Reshaping a nanobody against the archaeal protein UPF0179

The starting design was a nanobody that sat with its CDR1 and CDR3 loops against UPF0179 protein AMQ22_01036, from Euryarchaeota. All structures and outcomes here come from computer prediction, and none was measured in an experiment.

Target: MILTLLPKNLAKPGFSFVAGEGDKECKECRFYKTCVENLKPGRIYTVSSVRNIEHPCKIHDSGVKIVEVNESKIEAAIPKKYAIEGATSIFSFSCNERCQYHDLCVPDGIKIGDKFHIIAINEKLECPLGNNILRITLKRKD

Starting nanobody: QVQLVESGGGLVQVGGSLRLSCVVSGSIFRYSTVGWYRQAPGKRREMVADIASDGSTDYAGSVKGRFTISRDNAKKTSYLQMNNVKPEDTGVYYCRLESQMDYWGQGTQVTVSS

A model of the two together, with the target as the first chain:
Amino acid sequence: MILTLLPKNLAKPGFSFVAGEGDKECKECRFYKTCVENLKPGRIYTVSSVRNIEHPCKIHDSGVKIVEVNESKIEAAIPKKYAIEGATSIFSFSCNERCQYHDLCVPDGIKIGDKFHIIAINEKLECPLGNNILRITLKRKD
Amino acid sequence: QVQLVESGGGLVQVGGSLRLSCVVSGSIFRYSTVGWYRQAPGKRREMVADIASDGSTDYAGSVKGRFTISRDNAKKTSYLQMNNVKPEDTGVYYCRLESQMDYWGQGTQVTVSS
Repeated sequence: MILTLLPKNLAKPGFSFVAGEGDKECKECRFYKTCVENLKPGRIYTVSSVRNIEHPCKIHDSGVKIVEVNESKIEAAIPKKYAIEGATSIFSFSCNERCQYHDLCVPDGIKIGDKFHIIAINEKLECPLGNNILRITLKRKD
Repeated sequence: QVQLVESGGGLVQVGGSLRLSCVVSGSIFRYSTVGWYRQAPGKRREMVADIASDGSTDYAGSVKGRFTISRDNAKKTSYLQMNNVKPEDTGVYYCRLESQMDYWGQGTQVTVSS
């Protein structure tokens, strides 16, 4: 369970976001540790629950709410030979081709060198380069 | 590192149409709510329209039925189609990405003339 703060209008279960580094004003905020330092910049988090606790915020005019988040599941495309359900691996895949699947082959929220495990193996994708790739659902591991 | 660039502003006659674009550099676009805001001289910046990551939209009452917001995630671009423009639509239009953090573009001028 990870706590952070989100604008009131975005603080709802199932909302996903990319963690930011915070503004200079955030470094002076009494909630900086909970809001910003609890998260890793560039990773994707999903709200699991919303606490009924509101605070003013210099960045968000409507104020913010405390939320519970988890690091989000990631949709990606990887070669079939590496797609073993439940396996823990090191993410090492990249692609320079700008095709319809680019955002799956170079997904947000995970970097080369990160550990991950496969939660689900989904459909085969028709890679324009002829690679044998599958759509998967993964979760990054610490 | 996140940059928002608005374009498509200019002079438009009352009752005319104009299409604004906001191109975002960076991977954050897909997870963000994209908003269009406007500011007339001496006035506060006001919301015009926004479009969430799931495609759901919201509009200010003053533009509902006249303006349409859309997004193209592949191009990391949001569009604001302005139809039947009125003199009160004059102002600087800003693109906003709202998520945990808040990012703003530099703005593009829209001037409605009779």

Numbering runs sequentially along each chain, without an antibody scheme. Changed residues are always the binder's, and their contact partners the target's.

In the binder's CDR1, Ser27, Ile28 and Tyr31 covered target strand residues Val18 and Ile44 and loop residue Asp108. In CDR3, Gln100 reached toward target Thr4, Leu6 and Phe17, while binder Met101 and Asp102 rested on neighboring loops. Each design was compared with its parent, the best design up to that point.

The first design changed Ser27 to Leu and Tyr31 to Glu. The serine had hydrogen-bonded to Asp108, and the tyrosine had lain against Val18, Ile44 and Asp108. The pair was expected to hurt binding badly, and no reliable complex emerged. Plausibly, a carboxylate suited neither the greasy patch nor the nearby aspartate, and leucine could not replace the hydrogen bond.

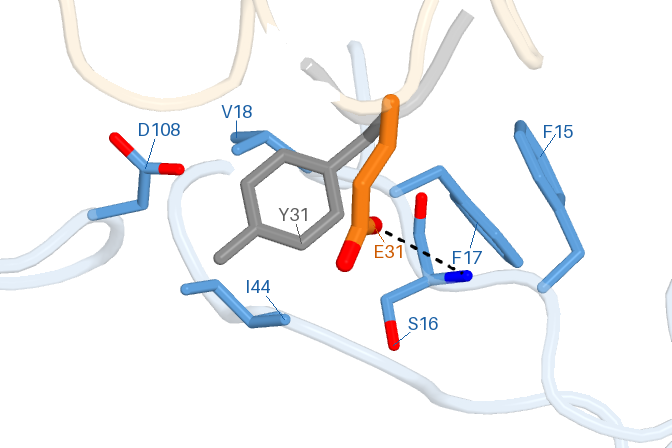
Tyr31 to Glu near target Val18, Ile44 and Asp108, with the old side chain gray, the new one orange and target residues blue. Throughout, dashed lines are the polar contacts of just the one model drawn; the discussion ignores those that don't recur across predictions.

The same two residues, with the same contacts, were then changed differently: Ser27 to Tyr and Tyr31 to Val. This was expected to hurt. Tyr27 leaned on Val18 and Asp108, and binder Arg30 gained a salt bridge to target Asp103, but Val31 only grazed Phe15 and Ser16. Valine was probably too short to cover the strand.

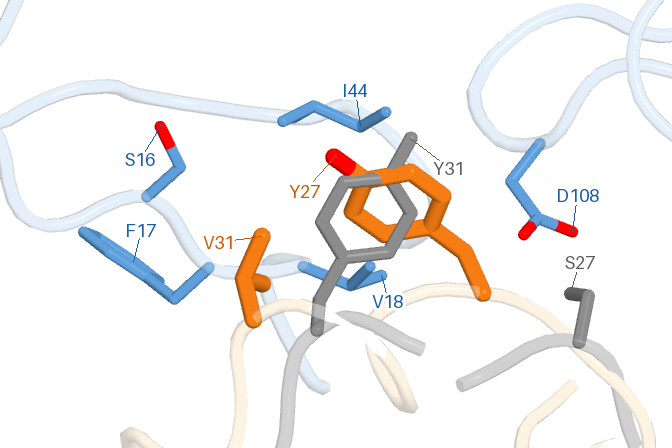
Ser27 to Tyr and Tyr31 to Val, with target Val18, Ile44 and Asp108.

Next came Ile28 to Val and Ser99 to Arg. Ile28 had rested on Val18, while Ser99, in CDR3, had brushed Pro7, Leu10, Phe17, Val18 and His60. The changes were expected to hurt severely, leaving no dependable pose. Light contact on so many sides suggested a cramped spot unsuited to arginine.

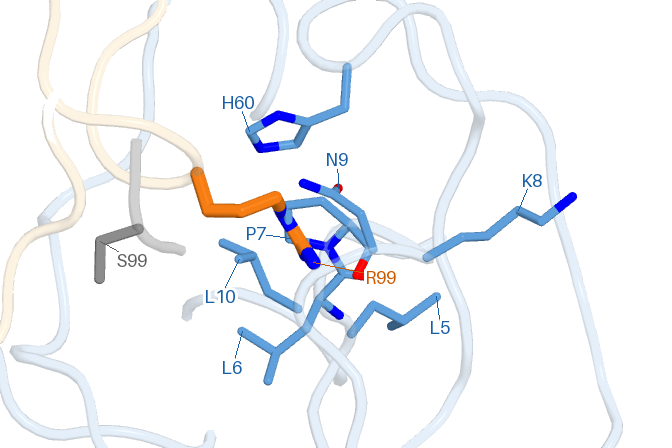
Ser99 to Arg, laid onto the parent's pose, with target Pro7, Leu10 and His60.

Another design combined Gln100 to Leu with Tyr103 to Asp. Gln100 had packed against Leu6 and Phe17 and hydrogen-bonded to Thr4, His60 and the backbone of Gly20 and Cys35; Tyr103 had skimmed Gly20. Here too the changes were expected to hurt greatly, and the binder found no settled position. Branched leucine may have fitted the glutamine's pocket poorly, though the new charge could also have been responsible.

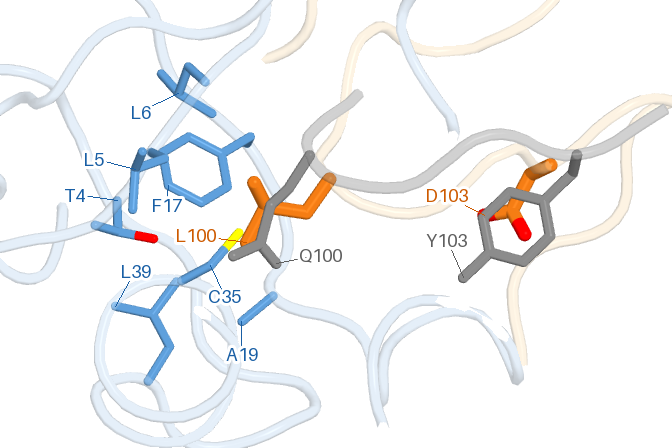
Gln100 to Leu and Tyr103 to Asp, with target Thr4, Leu6, Phe17 and Cys35.

Thr33 to Tyr, in CDR1, came with Asp102 to Pro. The threonine had just reached Leu10, and the aspartate had lain on Ile59 and His60. Together they were expected to help, and this design became the parent. Tyr33 packed against Leu10, Pro102 kept the aspartate's partners, and binder Met101 reached target Cys26. Proline may have stiffened CDR3 while removing a charge from beside an isoleucine, but the credit could not be divided.

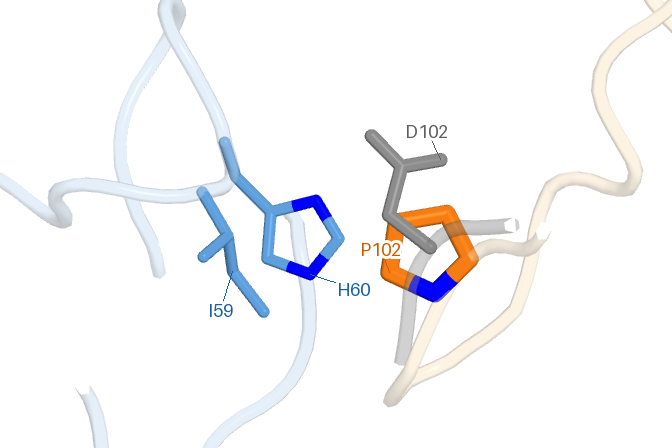
Asp102 to Pro, with target Ile59 and His60.

From there, Tyr33 to Leu, Glu98 to Tyr and Met101 to Ser were made together. The first two residues had touched Leu10, Glu98 only lightly, and Met101 had lain on Gly22 and Cys26. The combination was expected to hurt. Leu33 met Leu10 and Phe15, Tyr98 spread over Leu6, Pro7, Leu10 and Phe17, and Ser101 bonded to the Gly22 backbone. However, the binder shifted and its Gln100 lost Leu5 and Leu6, so the added packing may have come at the pocket's expense.

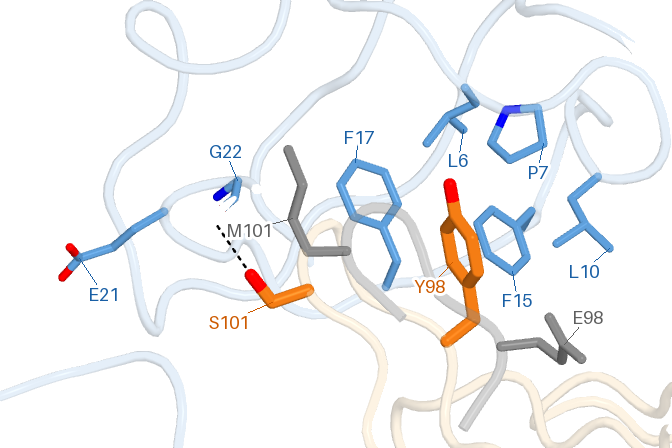
Met101 to Ser and Glu98 to Tyr, with target Leu6, Leu10, Phe17 and Gly22.

Tyr31 to His and Tyr33 to Gly replaced rings that had rested, respectively, on Ser16 and Ile44 and on Leu10. Binding was expected to stay about level, and the parent was kept. His31 packed on Phe17, Val18 and Ile44, Gly33 made no lasting contact, and binder Arg96 gained a hydrogen bond to target His60. Apparently another flat ring could serve at 31, and Tyr33 was dispensable in this combination.

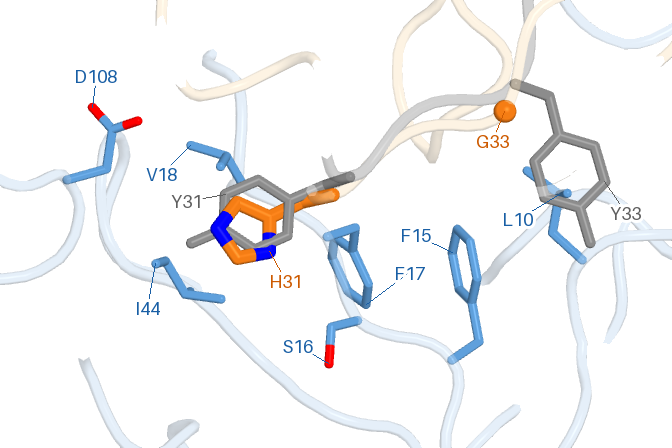
Tyr31 to His and Tyr33 to Gly, with target Leu10, Phe17, Val18 and Ile44.

Ser99 to Asp was paired with Gln100 to Met. The serine had grazed Pro7, Leu10, Phe17 and His60, and the glutamine had engaged Thr4, Leu5, Leu6, Phe17 and His60. This was expected to hurt heavily, with no credible pose. Burying an aspartate among nonpolar residues was a possible cause, and the methionine could not be judged separately.

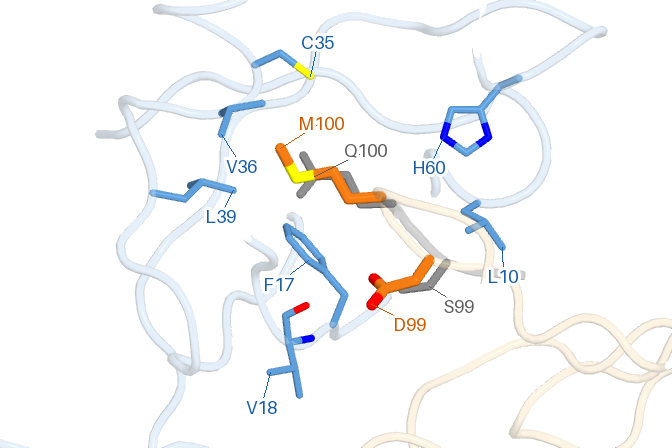
Gln100 to Met and Ser99 to Asp, with target Leu10, Phe17, Cys35 and His60.

Glu98 to Ser and Met101 to Leu altered a slight contact with Leu10 and the packing on Gly22 and Cys26. They were expected to hurt. Ser98 still brushed Leu10, while Leu101 covered Gly20 and Gly22 but missed Cys26, perhaps for lack of reach.

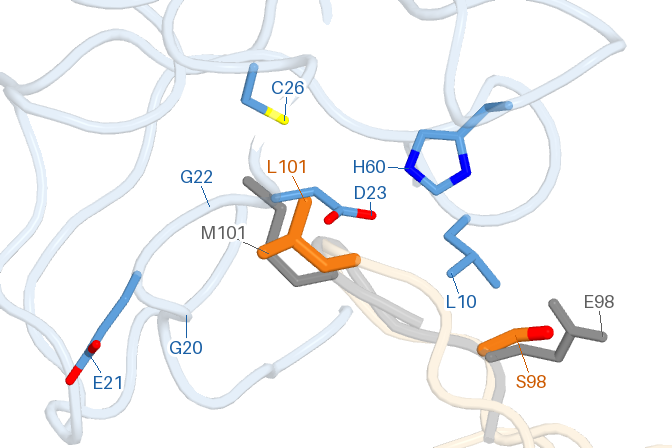
Met101 to Leu and Glu98 to Ser, with target Leu10, Gly20, Gly22 and Cys26.

Tyr33 to Asn and Ser99 to Asn followed, replacing the ring on Leu10 and the small residue beside Phe17. This pair was also expected to hurt. Asn33 hardly reached Asn9 and Leu10, whereas Asn99 packed on Phe17 and bonded to the Val18 backbone. Binder Gln100 traded its bond to target Leu5 for one to Gly20, hinting that the larger neighbor had nudged it.

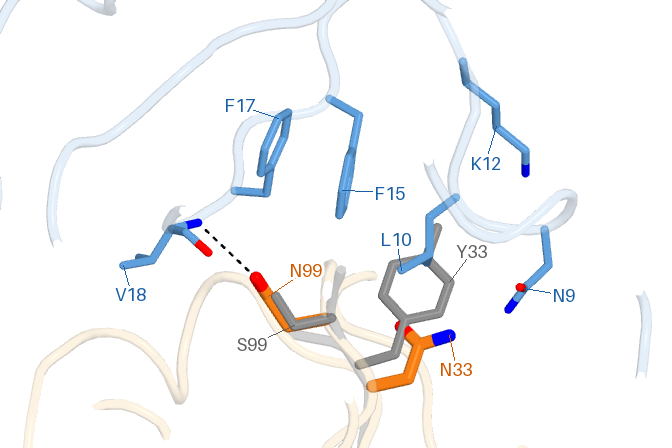
Ser99 to Asn and Tyr33 to Asn, with target Asn9, Leu10, Phe17 and Val18.

Tyr33 to Glu and Glu98 to Leu, both beside Leu10, came with Gln100 to Ser, at the pocket lined by Thr4, Leu6 and Phe17. The set was expected to hurt markedly. Glu33 bonded to Asn9 and Leu98 packed on Pro7 and Leu10, but Ser100 retained only Phe17. The largely emptied pocket probably outweighed those gains.

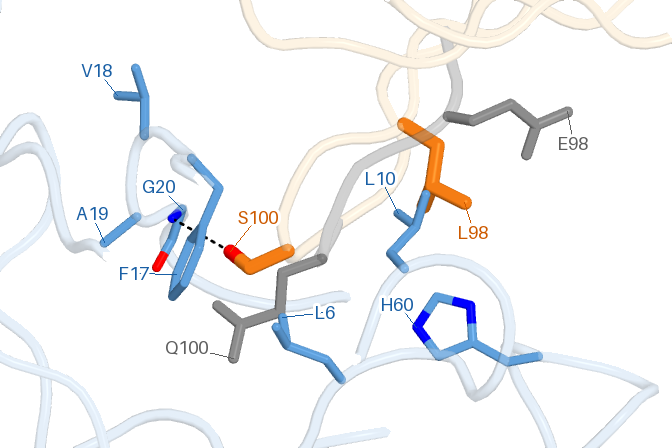
Gln100 to Ser and Glu98 to Leu, with target Leu6, Leu10, Phe17 and His60.

Ser27 to Trp and Ser99 to Phe introduced rings where the first serine had touched Asp103 and bonded to Asp108, and the second had skimmed Leu10, Phe17 and their neighbors. The rings were expected to hurt a great deal. No trustworthy pose remained, and crowding at either site could have explained it.

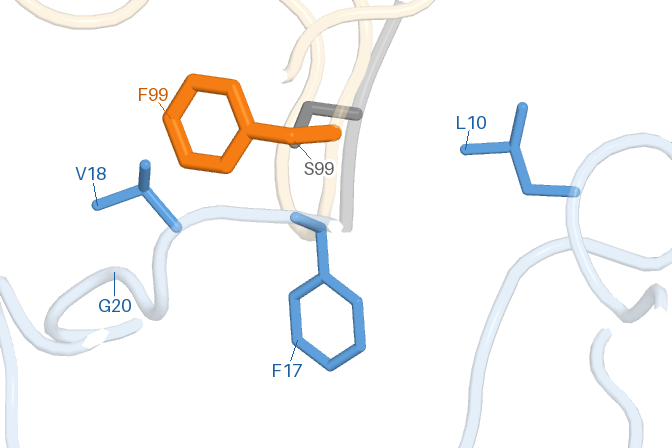
Ser99 to Phe, with target Leu10, Phe17 and Val18.

Those same serines were next changed as Ser27 to Val and Ser99 to Met. Again the result was expected to hurt severely. Val27 lost steady contact, Met99 lay on Val18, and binder Ile28 lost its backbone bond to target Asp108. Bulk at 99 may have disturbed the seating of both loops, compounding the loss of the Ser27 hydroxyl.

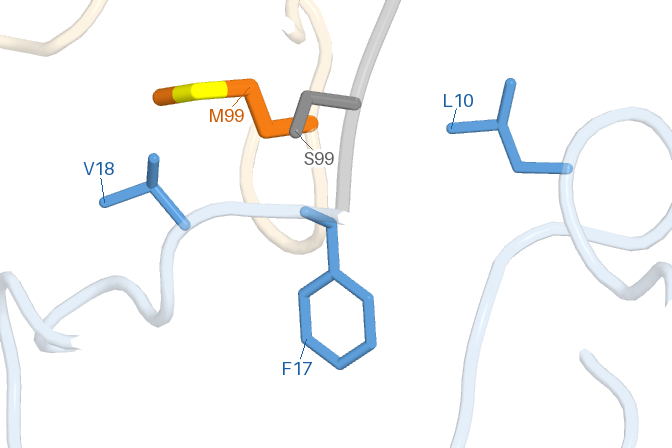
Ser99 to Met, with target Leu10, Phe17 and Val18.

Ile28 to Gly was combined with Met101 to Phe. The isoleucine had packed on Val18 and bonded through its backbone to Asp108; the methionine had covered Gly22 and Cys26. These changes were expected to help, and both passed into the new parent. Gly28 kept the backbone bond, and Phe101 lay on Gly20 and Gly22, whose exposed backbone plausibly suited a flat ring. Binder Arg30 paired with target Asp103 and framework Ala74 met the target's own Gln100, although binder Ser27 lost its bond to Asp108.

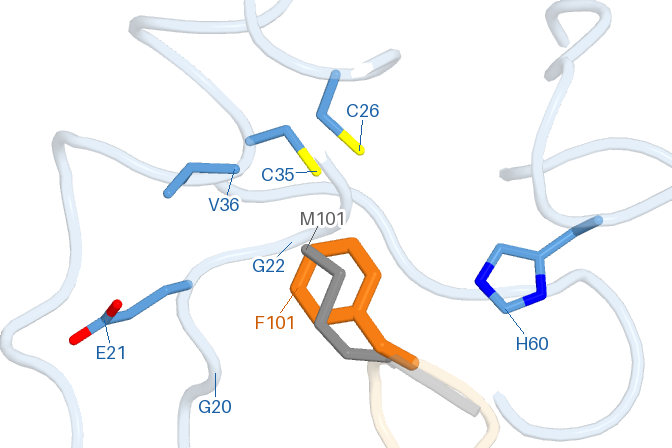
Met101 to Phe, with target Gly20, Glu21, Gly22 and Cys26.

Then came Ser27 to Ala, Phe29 to Asn and Phe101 to Leu. Ser27 and Phe29 had grazed Asp108, the serine also Val18, while Phe101 had covered Gly20 and Gly22. The trio was expected to hurt. Leu101 kept both glycines, but Ala27 and Asn29 made no stable contact. The binder shifted, its Gly28 lost Asp108, and its Arg30 swung there from Asp103. Phe29 may have been supporting the shape of CDR1.

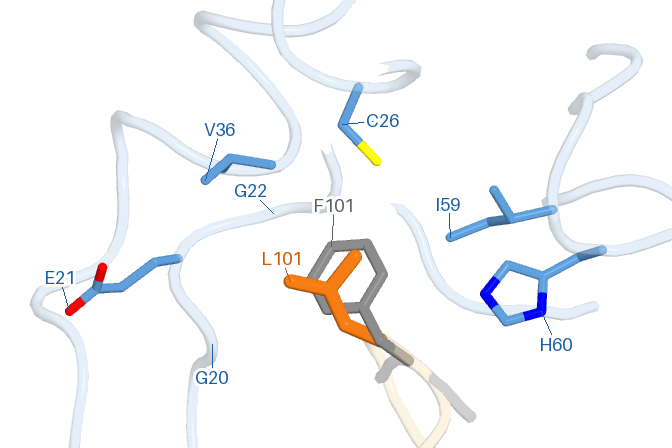
Phe101 to Leu, with target Gly20, Gly22 and Cys26.

Ser99 to Lys and Gln100 to Val replaced the serine's light contacts around Phe17 and the glutamine's packing and hydrogen bonds in the pocket. They were expected to hurt badly, and no convincing complex formed. Lysine was probably too long for its site, and valine too short.

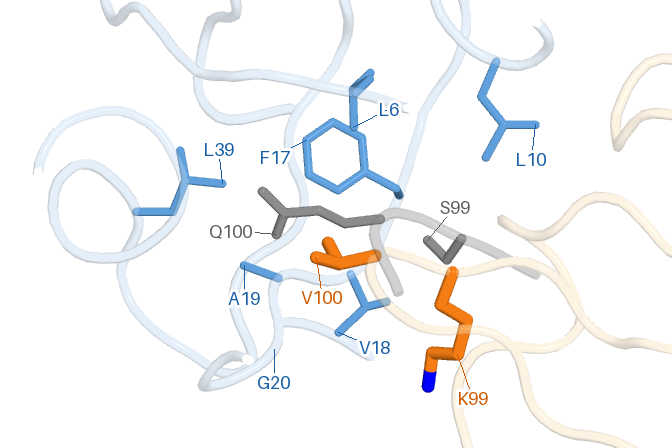
Gln100 to Val and Ser99 to Lys, with target Leu6, Leu10, Phe17 and Leu39.

Ser53 to Thr, Ser99 to Gly and Gln100 to Met came next. Ser53, in CDR2, had no steady partner, Ser99 had brushed Pro7, Leu10, Phe17 and Val18, and Gln100 had held its bonded position against Leu6 and Phe17. The combination was expected to help, and it became the parent. Thr53 stayed clear of the target and Gly99 touched it only lightly. Met100 packed among Leu6, Phe17, Ala19, Cys35 and Leu39, keeping the backbone bond to His60, while binder Phe101 added target Glu21 and Cys26. Since methionine had fared poorly beside Asp99, glycine may have given it room to settle into this mostly hydrophobic pocket.

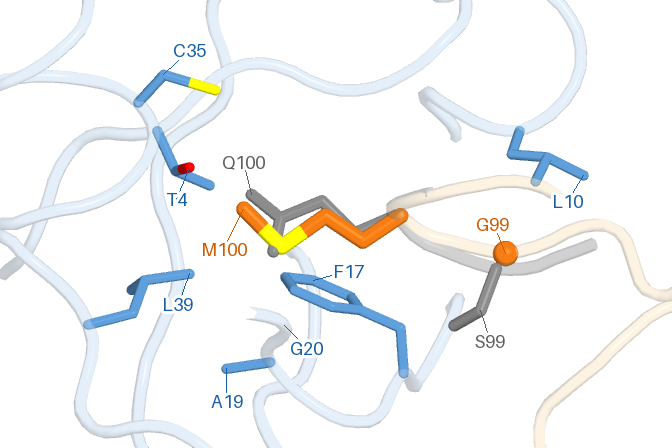
Gln100 to Met and Ser99 to Gly, with target Phe17, Ala19, Cys35 and Leu39.

Arg30 to His and Gly99 to Val altered the salt bridge to Asp103 and the faint contacts with Pro7, Leu10 and His60. This was expected to hurt greatly. His30 still hydrogen-bonded to Asp103 and Val99 grazed the same residues, but binder Met100 lost target Phe17 and Ala19, moving toward Pro7 and His60. The branched valine probably levered it out of place.

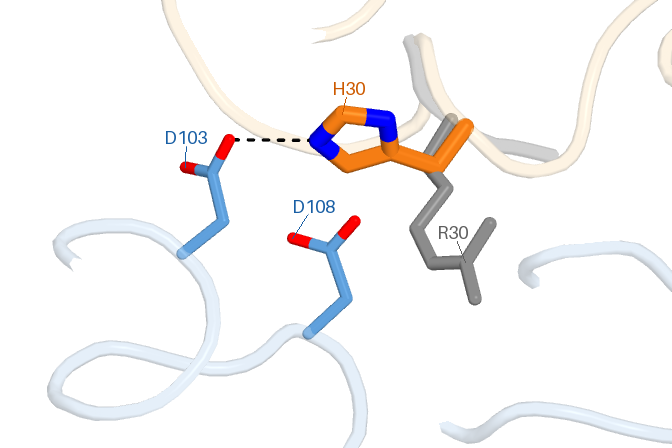
Arg30 to His, with target Asp103 and Asp108.

The best design overall was therefore the one that introduced Thr53, Gly99 and Met100, retaining Gly28, Tyr33, Phe101 and Pro102 from its parents. It was predicted to bind far better than the start, with a confidently modelled interface.

Final nanobody: QVQLVESGGGLVQVGGSLRLSCVVSGSGFRYSYVGWYRQAPGKRREMVADIATDGSTDYAGSVKGRFTISRDNAKKTSYLQMNNVKPEDTGVYYCRLEGMFPYWGQGTQVTVSS

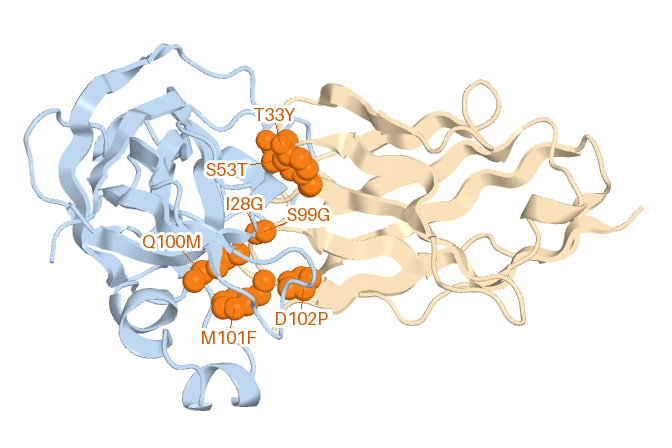
The final complex, with the target pale blue, the binder pale orange and side chains differing from the start as orange spheres.

Against this target, the predictions favored a long, unbranched side chain at binder position 100, best of all methionine following Gly99, in the pocket formed by target Leu6, Phe17, Ala19, Cys35 and Leu39. Around it they favored Phe101 over the target's Gly20 to Gly22 loop and Pro102 against target Ile59 and His60. In CDR1 they favored a ring at 31 over target Val18 and Ile44, a backbone bond from 28 to target Asp108, and Arg30 facing target Asp103; binder Tyr33 seemed more optional.

The predictions disfavored anything larger than serine at binder position 99, short or branched residues at 100, leucine or serine at 101, valine or glutamate at 31, and every replacement tried for Ser27. Because changes always came in groups, these preferences remained inferences, the most consistent being to keep position 99 small and the neighboring pocket filled.